# Side-chain replacements in a minibinder against an Xre family protein

The target was a bacterial DNA-binding protein of the Xre family, or possibly one domain of it.

Target sequence: MPGKIGNHIRQLRFAHGQMTQEALAQAVGITRQTVIALEAERYAPSLDLALRLAAEFGIGVDRVFFRRDADGMPPAPLPTEPTT

Its site spanned helices and adjoining loops, mixing arginines and glutamates with a few nonpolar side chains. A 94-residue minibinder faced this surface mainly through its third and fourth helices.

Starting binder sequence: SKKEKAMLKLFDIAKEIAKNLPKILKTLEKAEKSFKKDIKKALKKGSKKAIKKVYEKAIIAIAEQEDDLKKAAKKSGLGAALTQYYNLIPIIQN

This is the structural model for those sequences.
């Protein structure tokens, strides 16, 4: 559906010492199965959970989650760096 | 298709990492067989919703094994394979 919430959780786990699904789940107080479901975009997290996930990665929630456009595409890259 | 090729490659990488883990390898082989059957049916039907669900199911099946695959890759020196695994997921989901 238009407006589906995407995320970078899997990529962020890899960049953060290749964090396991279980380790992230324990850190934010959810099950490993919930981490898998979020990464597969089966549903969007609550605002509270989204903020806890962002805190775990030390970045703003807008850097972890994003709204896909009507075609299901992620937003354009941030303009703070030259595109590669 | 590009997405289908990426998904099949992802199964191949996961199976390579699991080559000495027979229970996980068998699970991945079953999931791959189901994906091949399900994607053929979904493409014939032409439903975007059905196609999306087939890819979601396949990704979840591999993701359920991910922590064990990561452990195995570290033990076997297959870091490059693990990196390739993570690079393929966005191709399939986007």

All structures and changes in binding described here were predicted rather than measured. Each mutant carried one or more replacements in the binder and was compared with the baseline, the best design so far, from which it was made.

## 1. Positions 56, 62 and 93

The first mutant combined Glu56 to Val, Ile62 to Val and Gln93 to Glu. Glu56 had formed a salt bridge with target Arg42, Gln93 had hydrogen-bonded to the backbone of target Glu39, and Ile62 had made no lasting contact. In simulations of the complex, the mutant bound far less favorably than the baseline. No reliable pose emerged, perhaps because a salt bridge was removed while a new carboxylate approached target Glu39.

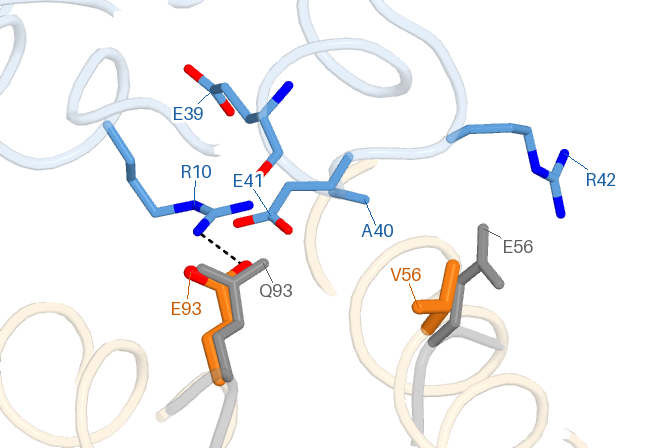
Gln93 to Glu and Glu56 to Val, with old side chains gray, new ones orange, and target Arg10, Glu39 and Arg42 blue. Here and below, any dashes link polar atoms that lie close in one sampled model; the text counts only contacts that most of the models share.

## 2. Positions 52, 67 and 94

Lys52 to Met accompanied Asp67 to Asn and Asn94 to Asp. Lys52 had lacked a steady partner, whereas Asp67 had paired with target Arg32 and Asn94 had hydrogen-bonded to target Arg68. Predicted binding worsened greatly. The binder could not be placed with confidence, and neutralizing Asp67 was one possible cause.

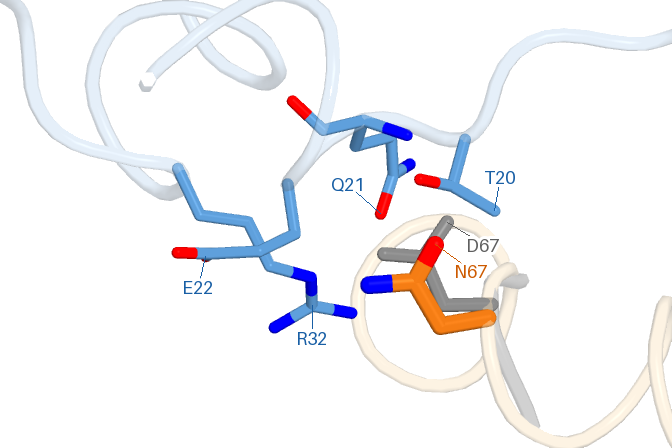
Asp67 to Asn, laid onto the earlier design's pose, beside target Gln21, Glu22 and Arg32.

## 3. Positions 56, 59 and 86

This mutant carried Glu56 to Lys and Ile59 to Glu in helix 3, and Tyr86 to Leu in helix 4. On the target, Glu56 had paired with Arg42, Ile59 had grazed Arg10, and Tyr86 had rested against Arg10 and Phe14. For modelled binding, the combination was highly beneficial, and it became the baseline.

Lys56 hydrogen-bonded to the target backbone at Ala40 and Glu41, Glu59 formed a salt bridge with target Arg10, and Leu86 added target Gln11 to the tyrosine's partners. Binder Glu66 and Lys70 also settled against target Phe14. Charge pairing and closer packing may both have contributed.

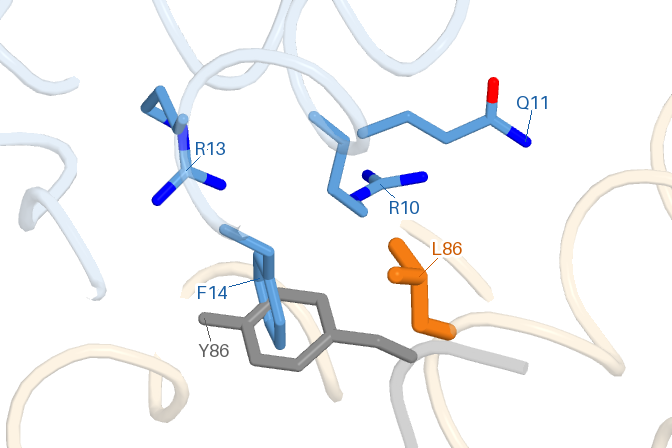
Tyr86 to Leu beside target Arg10, Gln11 and Phe14.

## 4. Positions 66, 70 and 94

The replacements were Glu66 to Phe, Lys70 to Ser and Asn94 to Ser. Glu66 had formed salt bridges with target Arg10 and Arg13, while hydrogen bonds had linked Lys70 to target Gln18 and Met19, and Asn94 to target Arg68. According to the prediction, the mutant bound far worse than the baseline. Its pose was uncertain, plausibly because phenylalanine could not balance the arginines' charge.

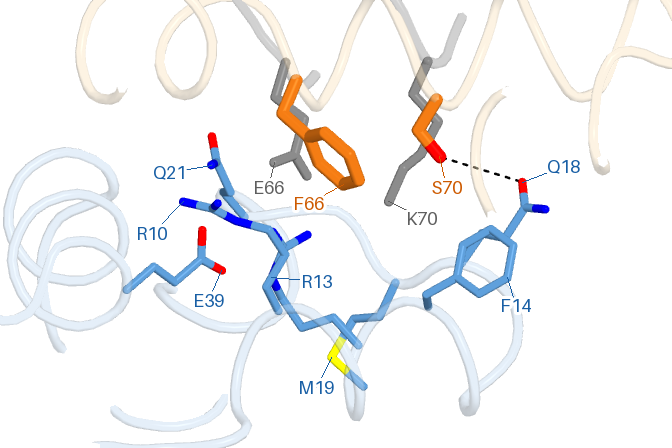
Glu66 to Phe and Lys70 to Ser near target Arg10, Arg13, Phe14 and Gln18.

## 5. Position 93

Gln93 to Glu alone altered the residue bonded to the backbone of target Glu39. In simulations, this mutant bound much less favorably than the baseline. It found no dependable pose. Unlike an amide, a carboxylate cannot donate a hydrogen bond, and this one may also have been repelled by target Glu39.

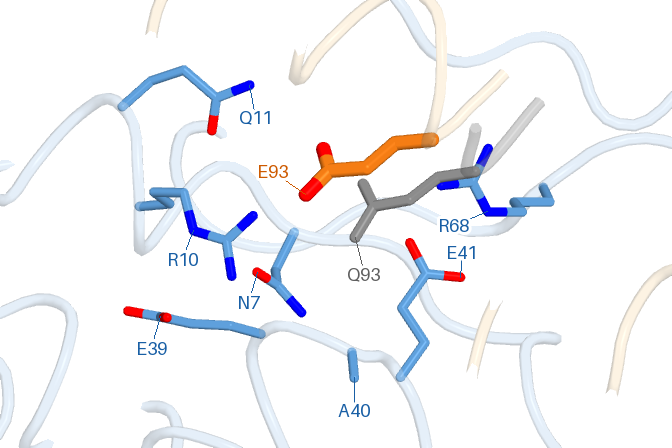
Gln93 to Glu near target Arg10, Glu39 and Glu41.

## 6. Positions 52, 56 and 63

Lys52 to Gln joined Lys56 to Gly and Ala63 to Gly. Both lysines had lain near target Lys4, Lys56 had bonded to the target backbone, and Ala63 had made a backbone hydrogen bond to target Gln21. Computed binding worsened. Gly63 kept its bond, but Gly56 only brushed target Arg42 and Gln52 had no steady contact. Lost hydrogen bonds, or a helix loosened by glycines, could have been responsible.

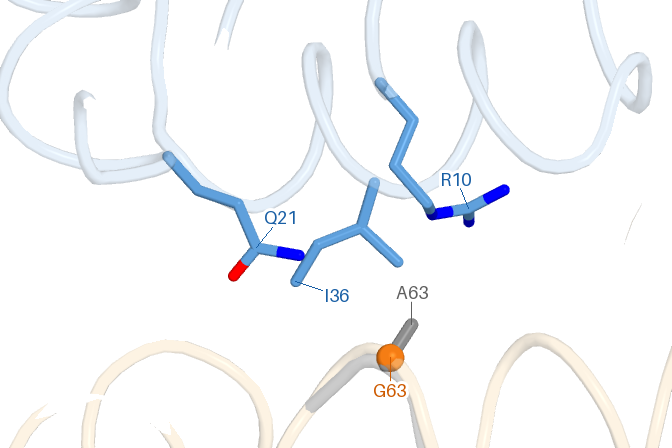
Ala63 to Gly beside target Arg10, Gln21 and Ile36.

## 7. Position 86

Leu86 to Glu put a charge where leucine had touched target Arg10, Gln11 and Phe14. For predicted binding, the replacement was strongly detrimental. Glu86 kept target Phe14 and hydrogen-bonded to target Gln18, but lost the other partners, and binder residues 60, 70 and 94 each lost some packing. A carboxylate probably suited this aromatic neighborhood poorly.

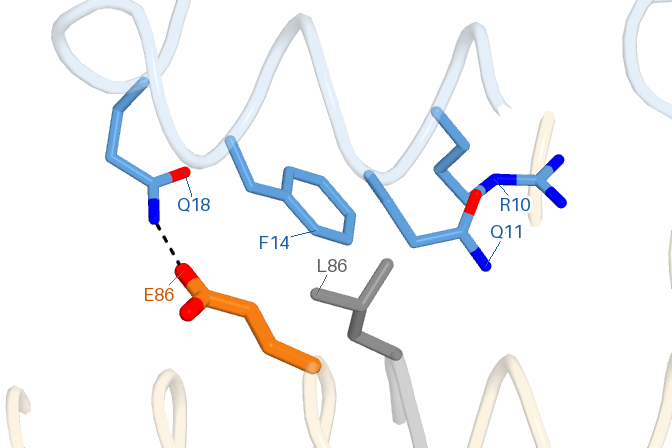
Leu86 to Glu among target Arg10, Gln11, Phe14 and Gln18.

## 8. Position 86

Leu86 to Tyr restored the starting residue at the same patch. According to the prediction, the mutant bound far worse than the baseline. Tyr86 missed target Gln11, and binder Glu66 and Lys70 came away from target Phe14. Leucine therefore mattered in this background, perhaps because the bulkier ring kept its neighbors from settling.

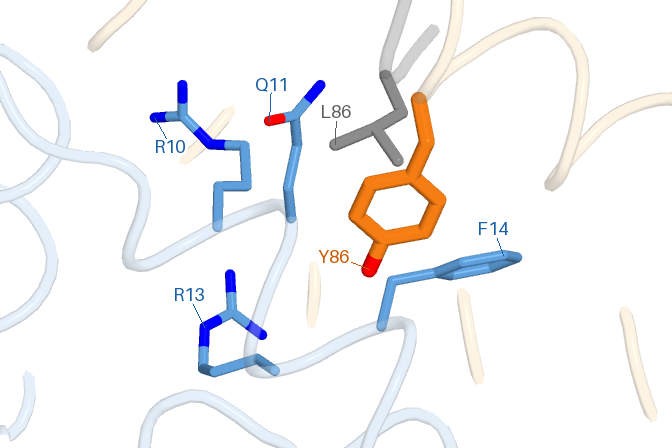
Leu86 to Tyr beside target Arg10, Gln11 and Phe14.

## 9. Positions 70, 93 and 94

Lys70 to His, Gln93 to Asn and Asn94 to Tyr changed residues hydrogen-bonded to target Gln18 and Met19, Glu39, and Arg68, respectively. In simulations, the mutant bound far less favorably than the baseline. Of those bonds, only the one from position 70 to target Gln18 survived. Asparagine may have been too short at 93, although its effect was not isolated.

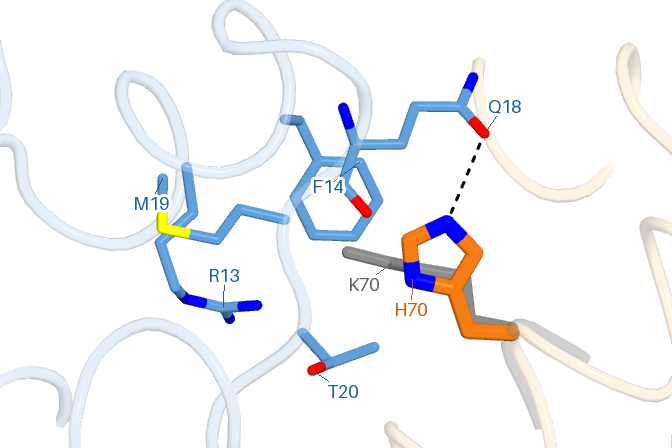
Lys70 to His near target Phe14, Gln18 and Met19.

## 10. Position 70

Lys70 to Ile replaced a side chain that had touched target Phe14, Gln18 and Met19, with its positive charge near target Arg13. Predicted binding improved, and the mutant became the baseline. Ile70 lay against target Phe14 and Thr20, binder Leu82 also reached Phe14, and binder Lys74 bonded to the backbone of target Gly17. Relief of repulsion together with nonpolar packing probably outweighed the lost hydrogen bonds. Serine and histidine had also replaced this lysine, but alongside other changes.

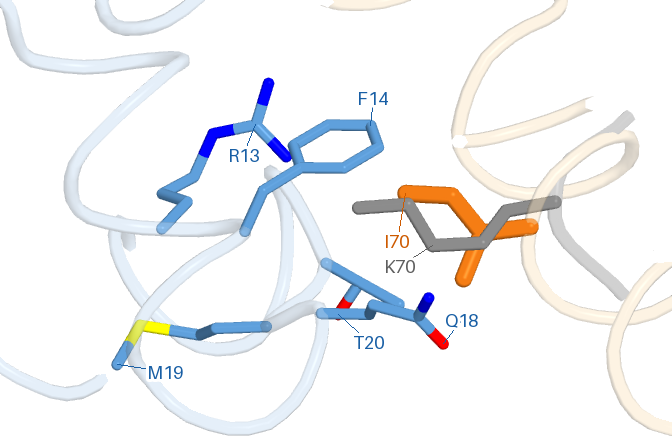
Lys70 to Ile near target Arg13, Phe14 and Thr20.

## 11. Position 60

Ile60 to Phe enlarged a side chain resting on target Ala40 and Arg42. For modelled binding, the replacement was detrimental. Phe60 additionally reached target Ile36, but binder Glu59 lost its contact with target Ala40, suggesting that the ring crowded its surroundings.

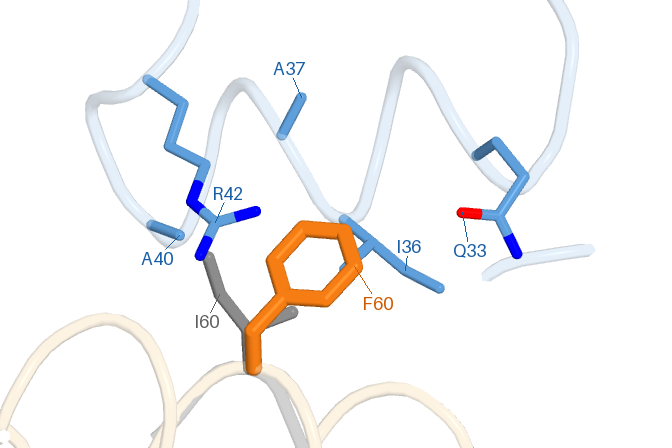
Ile60 to Phe beside target Ile36, Ala40 and Arg42.

## 12. Position 86

Leu86 to Tyr, against target Arg10, Gln11 and Phe14, was repeated with binder Ile70 present. According to the prediction, the mutant bound about as well as the baseline, which was retained. Target Phe14 lost binder Glu66, Ile70 and Tyr85 but gained binder Thr83, while binder Lys74 and Leu82 made new contacts with target Gln18. These gains may have compensated in this background.

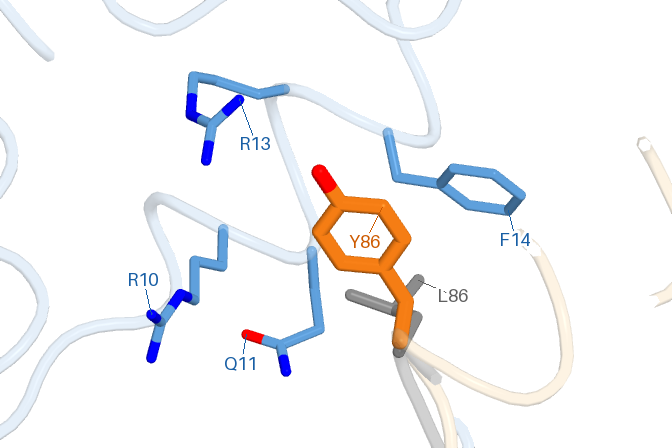
Leu86 to Tyr with target Arg10, Gln11, Arg13 and Phe14.

## 13. Position 86

Leu86 to Gly removed the side chain from that patch altogether. In simulations, the mutant bound about as favorably as the baseline, and it was not carried forward. Gly86 scarcely reached target Phe14, but binder Tyr85 hydrogen-bonded to target Arg10, and the extra contacts with target Gln18 reappeared. Neighboring residues apparently could now make up for leucine.

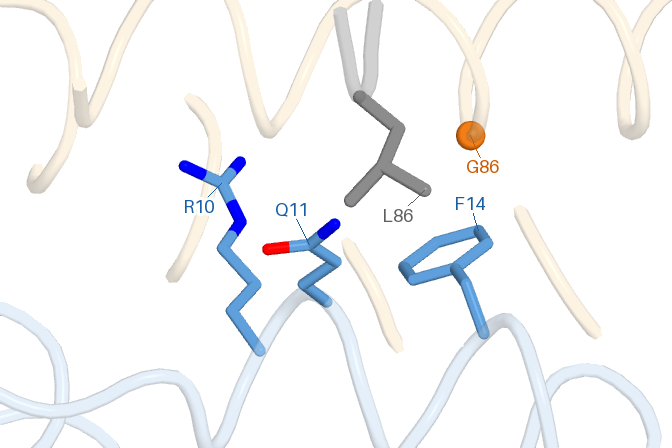
Leu86 to Gly beside target Arg10, Gln11 and Phe14.

## 14. Positions 82, 86 and 93

This mutant combined Leu82 to Met, Leu86 to Tyr and Gln93 to Glu. Both leucines had touched target Phe14, and Gln93 had bonded to target Glu39. Computed binding worsened sharply. Glu93 traded that bond for a salt bridge with target Arg10, Met82 made only glancing contacts, and binder Glu66 and Ile70 left target Phe14. Since Tyr86 alone had been tolerated on this baseline, the other replacements were the likelier causes.

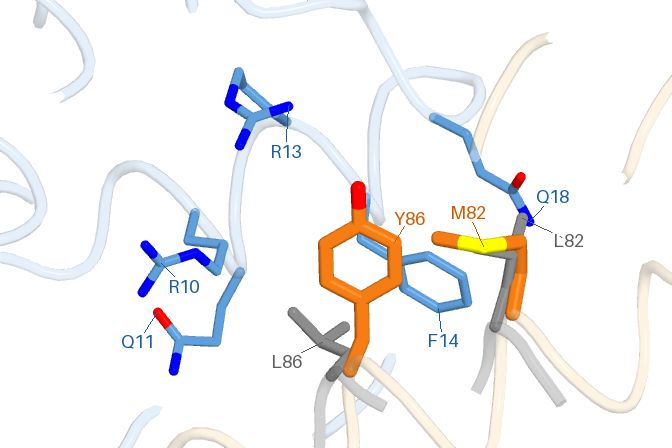
Leu86 to Tyr and Leu82 to Met near target Arg10, Phe14 and Gln18.

## 15. Position 74

Lys74 to Ile changed a residue that had bonded to the backbone of target Gly17 and leaned on target Gln18. For predicted binding, the replacement was roughly neutral, and the baseline stood. Ile74 only skimmed target Gln18, while binder Lys56 gained packing against target Arg42. The lost contacts seemed minor or readily offset.

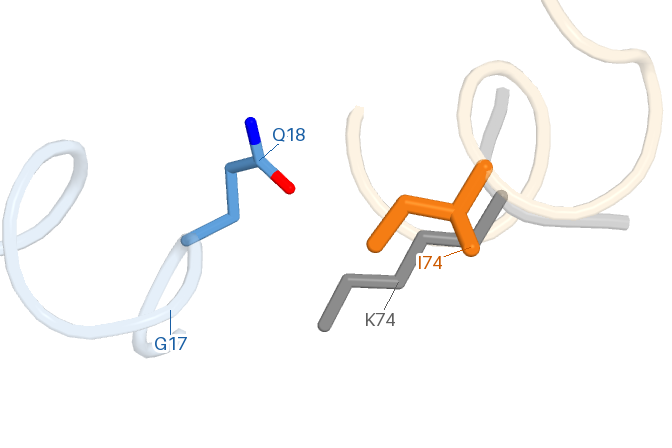
Lys74 to Ile beside target Gly17 and Gln18.

## 16. Positions 24, 86 and 93

Ile24 to Val accompanied Leu86 to Tyr and Gln93 to Glu. Ile24, in helix 2, had made no steady target contact, whereas Leu86 had met the target's Phe14 patch and Gln93 its Glu39 backbone. According to the prediction, the mutant bound worse than the baseline. Val24 gained no partner, Tyr86 missed target Gln11, and Glu93 again paired with target Arg10, probably a poor exchange for the backbone bond.

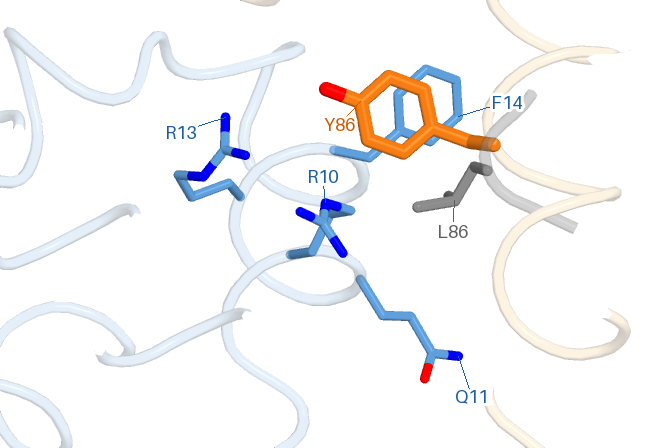
Leu86 to Tyr near target Arg10, Gln11 and Phe14.

## 17. Position 66

Glu66 to Thr shortened and neutralized the partner of target Arg10 and Arg13. In simulations, the mutant bound far less favorably than the baseline. As with the mutant containing Phe66, no trustworthy pose resulted, suggesting that these salt bridges anchored the binder.

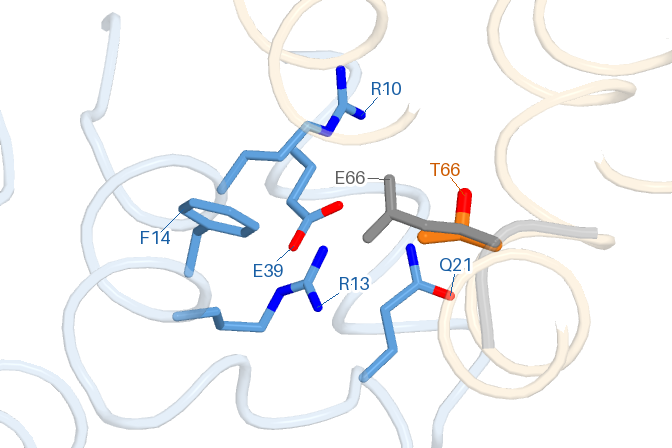
Glu66 to Thr among target Arg10, Arg13, Phe14 and Gln21.

## 18. Position 67

Asp67 to Gln replaced a carboxylate that had paired with target Arg32 and bonded to the backbone of target Gln21 and Glu22. Modelled binding worsened greatly. Gln67 kept the backbone bonds but offered target Arg32 a hydrogen bond in place of the salt bridge, and binder Lys74 and Asn94 lost contacts. The charge itself appeared to matter, consistent with the mutant containing Asn67.

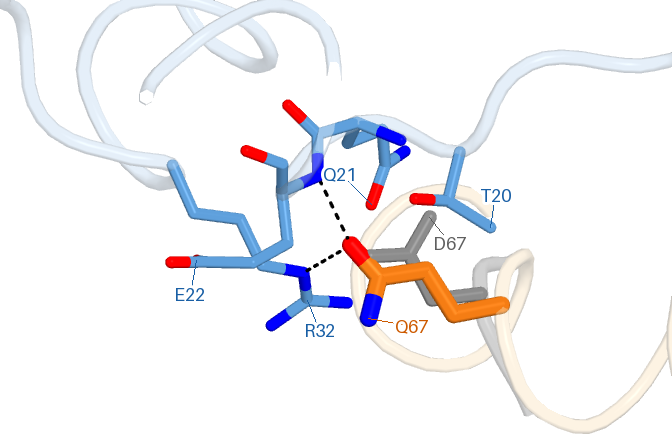
Asp67 to Gln beside target Thr20, Gln21, Glu22 and Arg32.

## 19. Position 94

Asn94 to Val altered the binder's terminal residue, which had bonded to target Arg68 and touched target Met73 and Pro74. For computed binding, the replacement was about neutral, and it was not kept. Val94 retained only target Met73, while binder Lys56 met target Arg42, so the terminal hydrogen bond seemed dispensable.

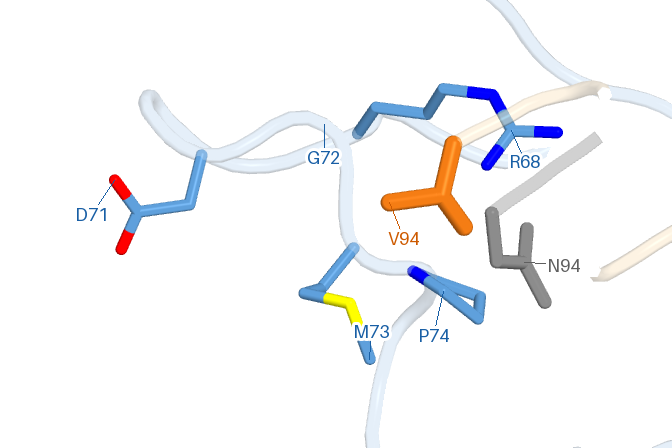
Asn94 to Val near target Arg68, Met73 and Pro74.

## The final design and the target's preferences

The best design was mutant 10, which carried Glu56 to Lys, Ile59 to Glu, Lys70 to Ile and Tyr86 to Leu. It was predicted to bind far better than the starting binder.

Final sequence: SKKEKAMLKLFDIAKEIAKNLPKILKTLEKAEKSFKKDIKKALKKGSKKAIKKVYKKAEIAIAEQEDDLIKAAKKSGLGAALTQYLNLIPIIQN

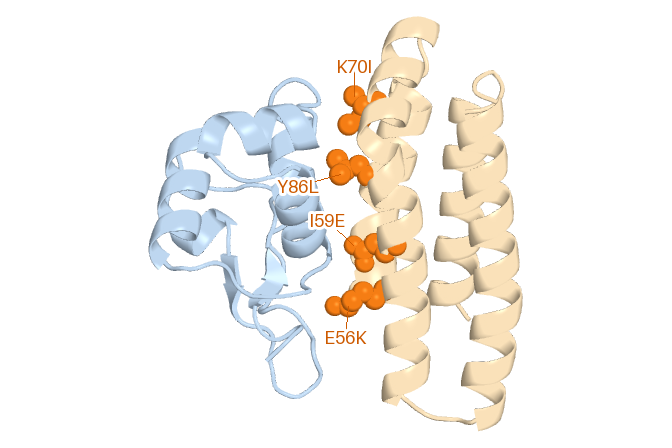
The final complex, with the target pale blue, the binder pale orange, and side chains that differ from the start as orange spheres.

The predictions favored acidic side chains on helix 3 facing the target's arginines: binder Glu66 against Arg10 and Arg13, and binder Asp67 against Arg32. Binder Glu59 fitted this pattern, although neither it nor Lys56 was tested alone. They also favored nonpolar packing around target Phe14, notably from isoleucine at binder position 70. Leucine at 86 was much preferred to tyrosine while Lys70 remained, but tyrosine and glycine served about equally once Ile70 was present. Position 93 did best as glutamine, bonded to the target backbone, while positions 74 and 94 tolerated the nonpolar replacements tried singly.

The predictions argued against neutralizing binder positions 66 or 67, placing a positive charge at 70, introducing glutamate at 86 or 93, enlarging Ile60 to phenylalanine and, less certainly, adding glycines to helix 3.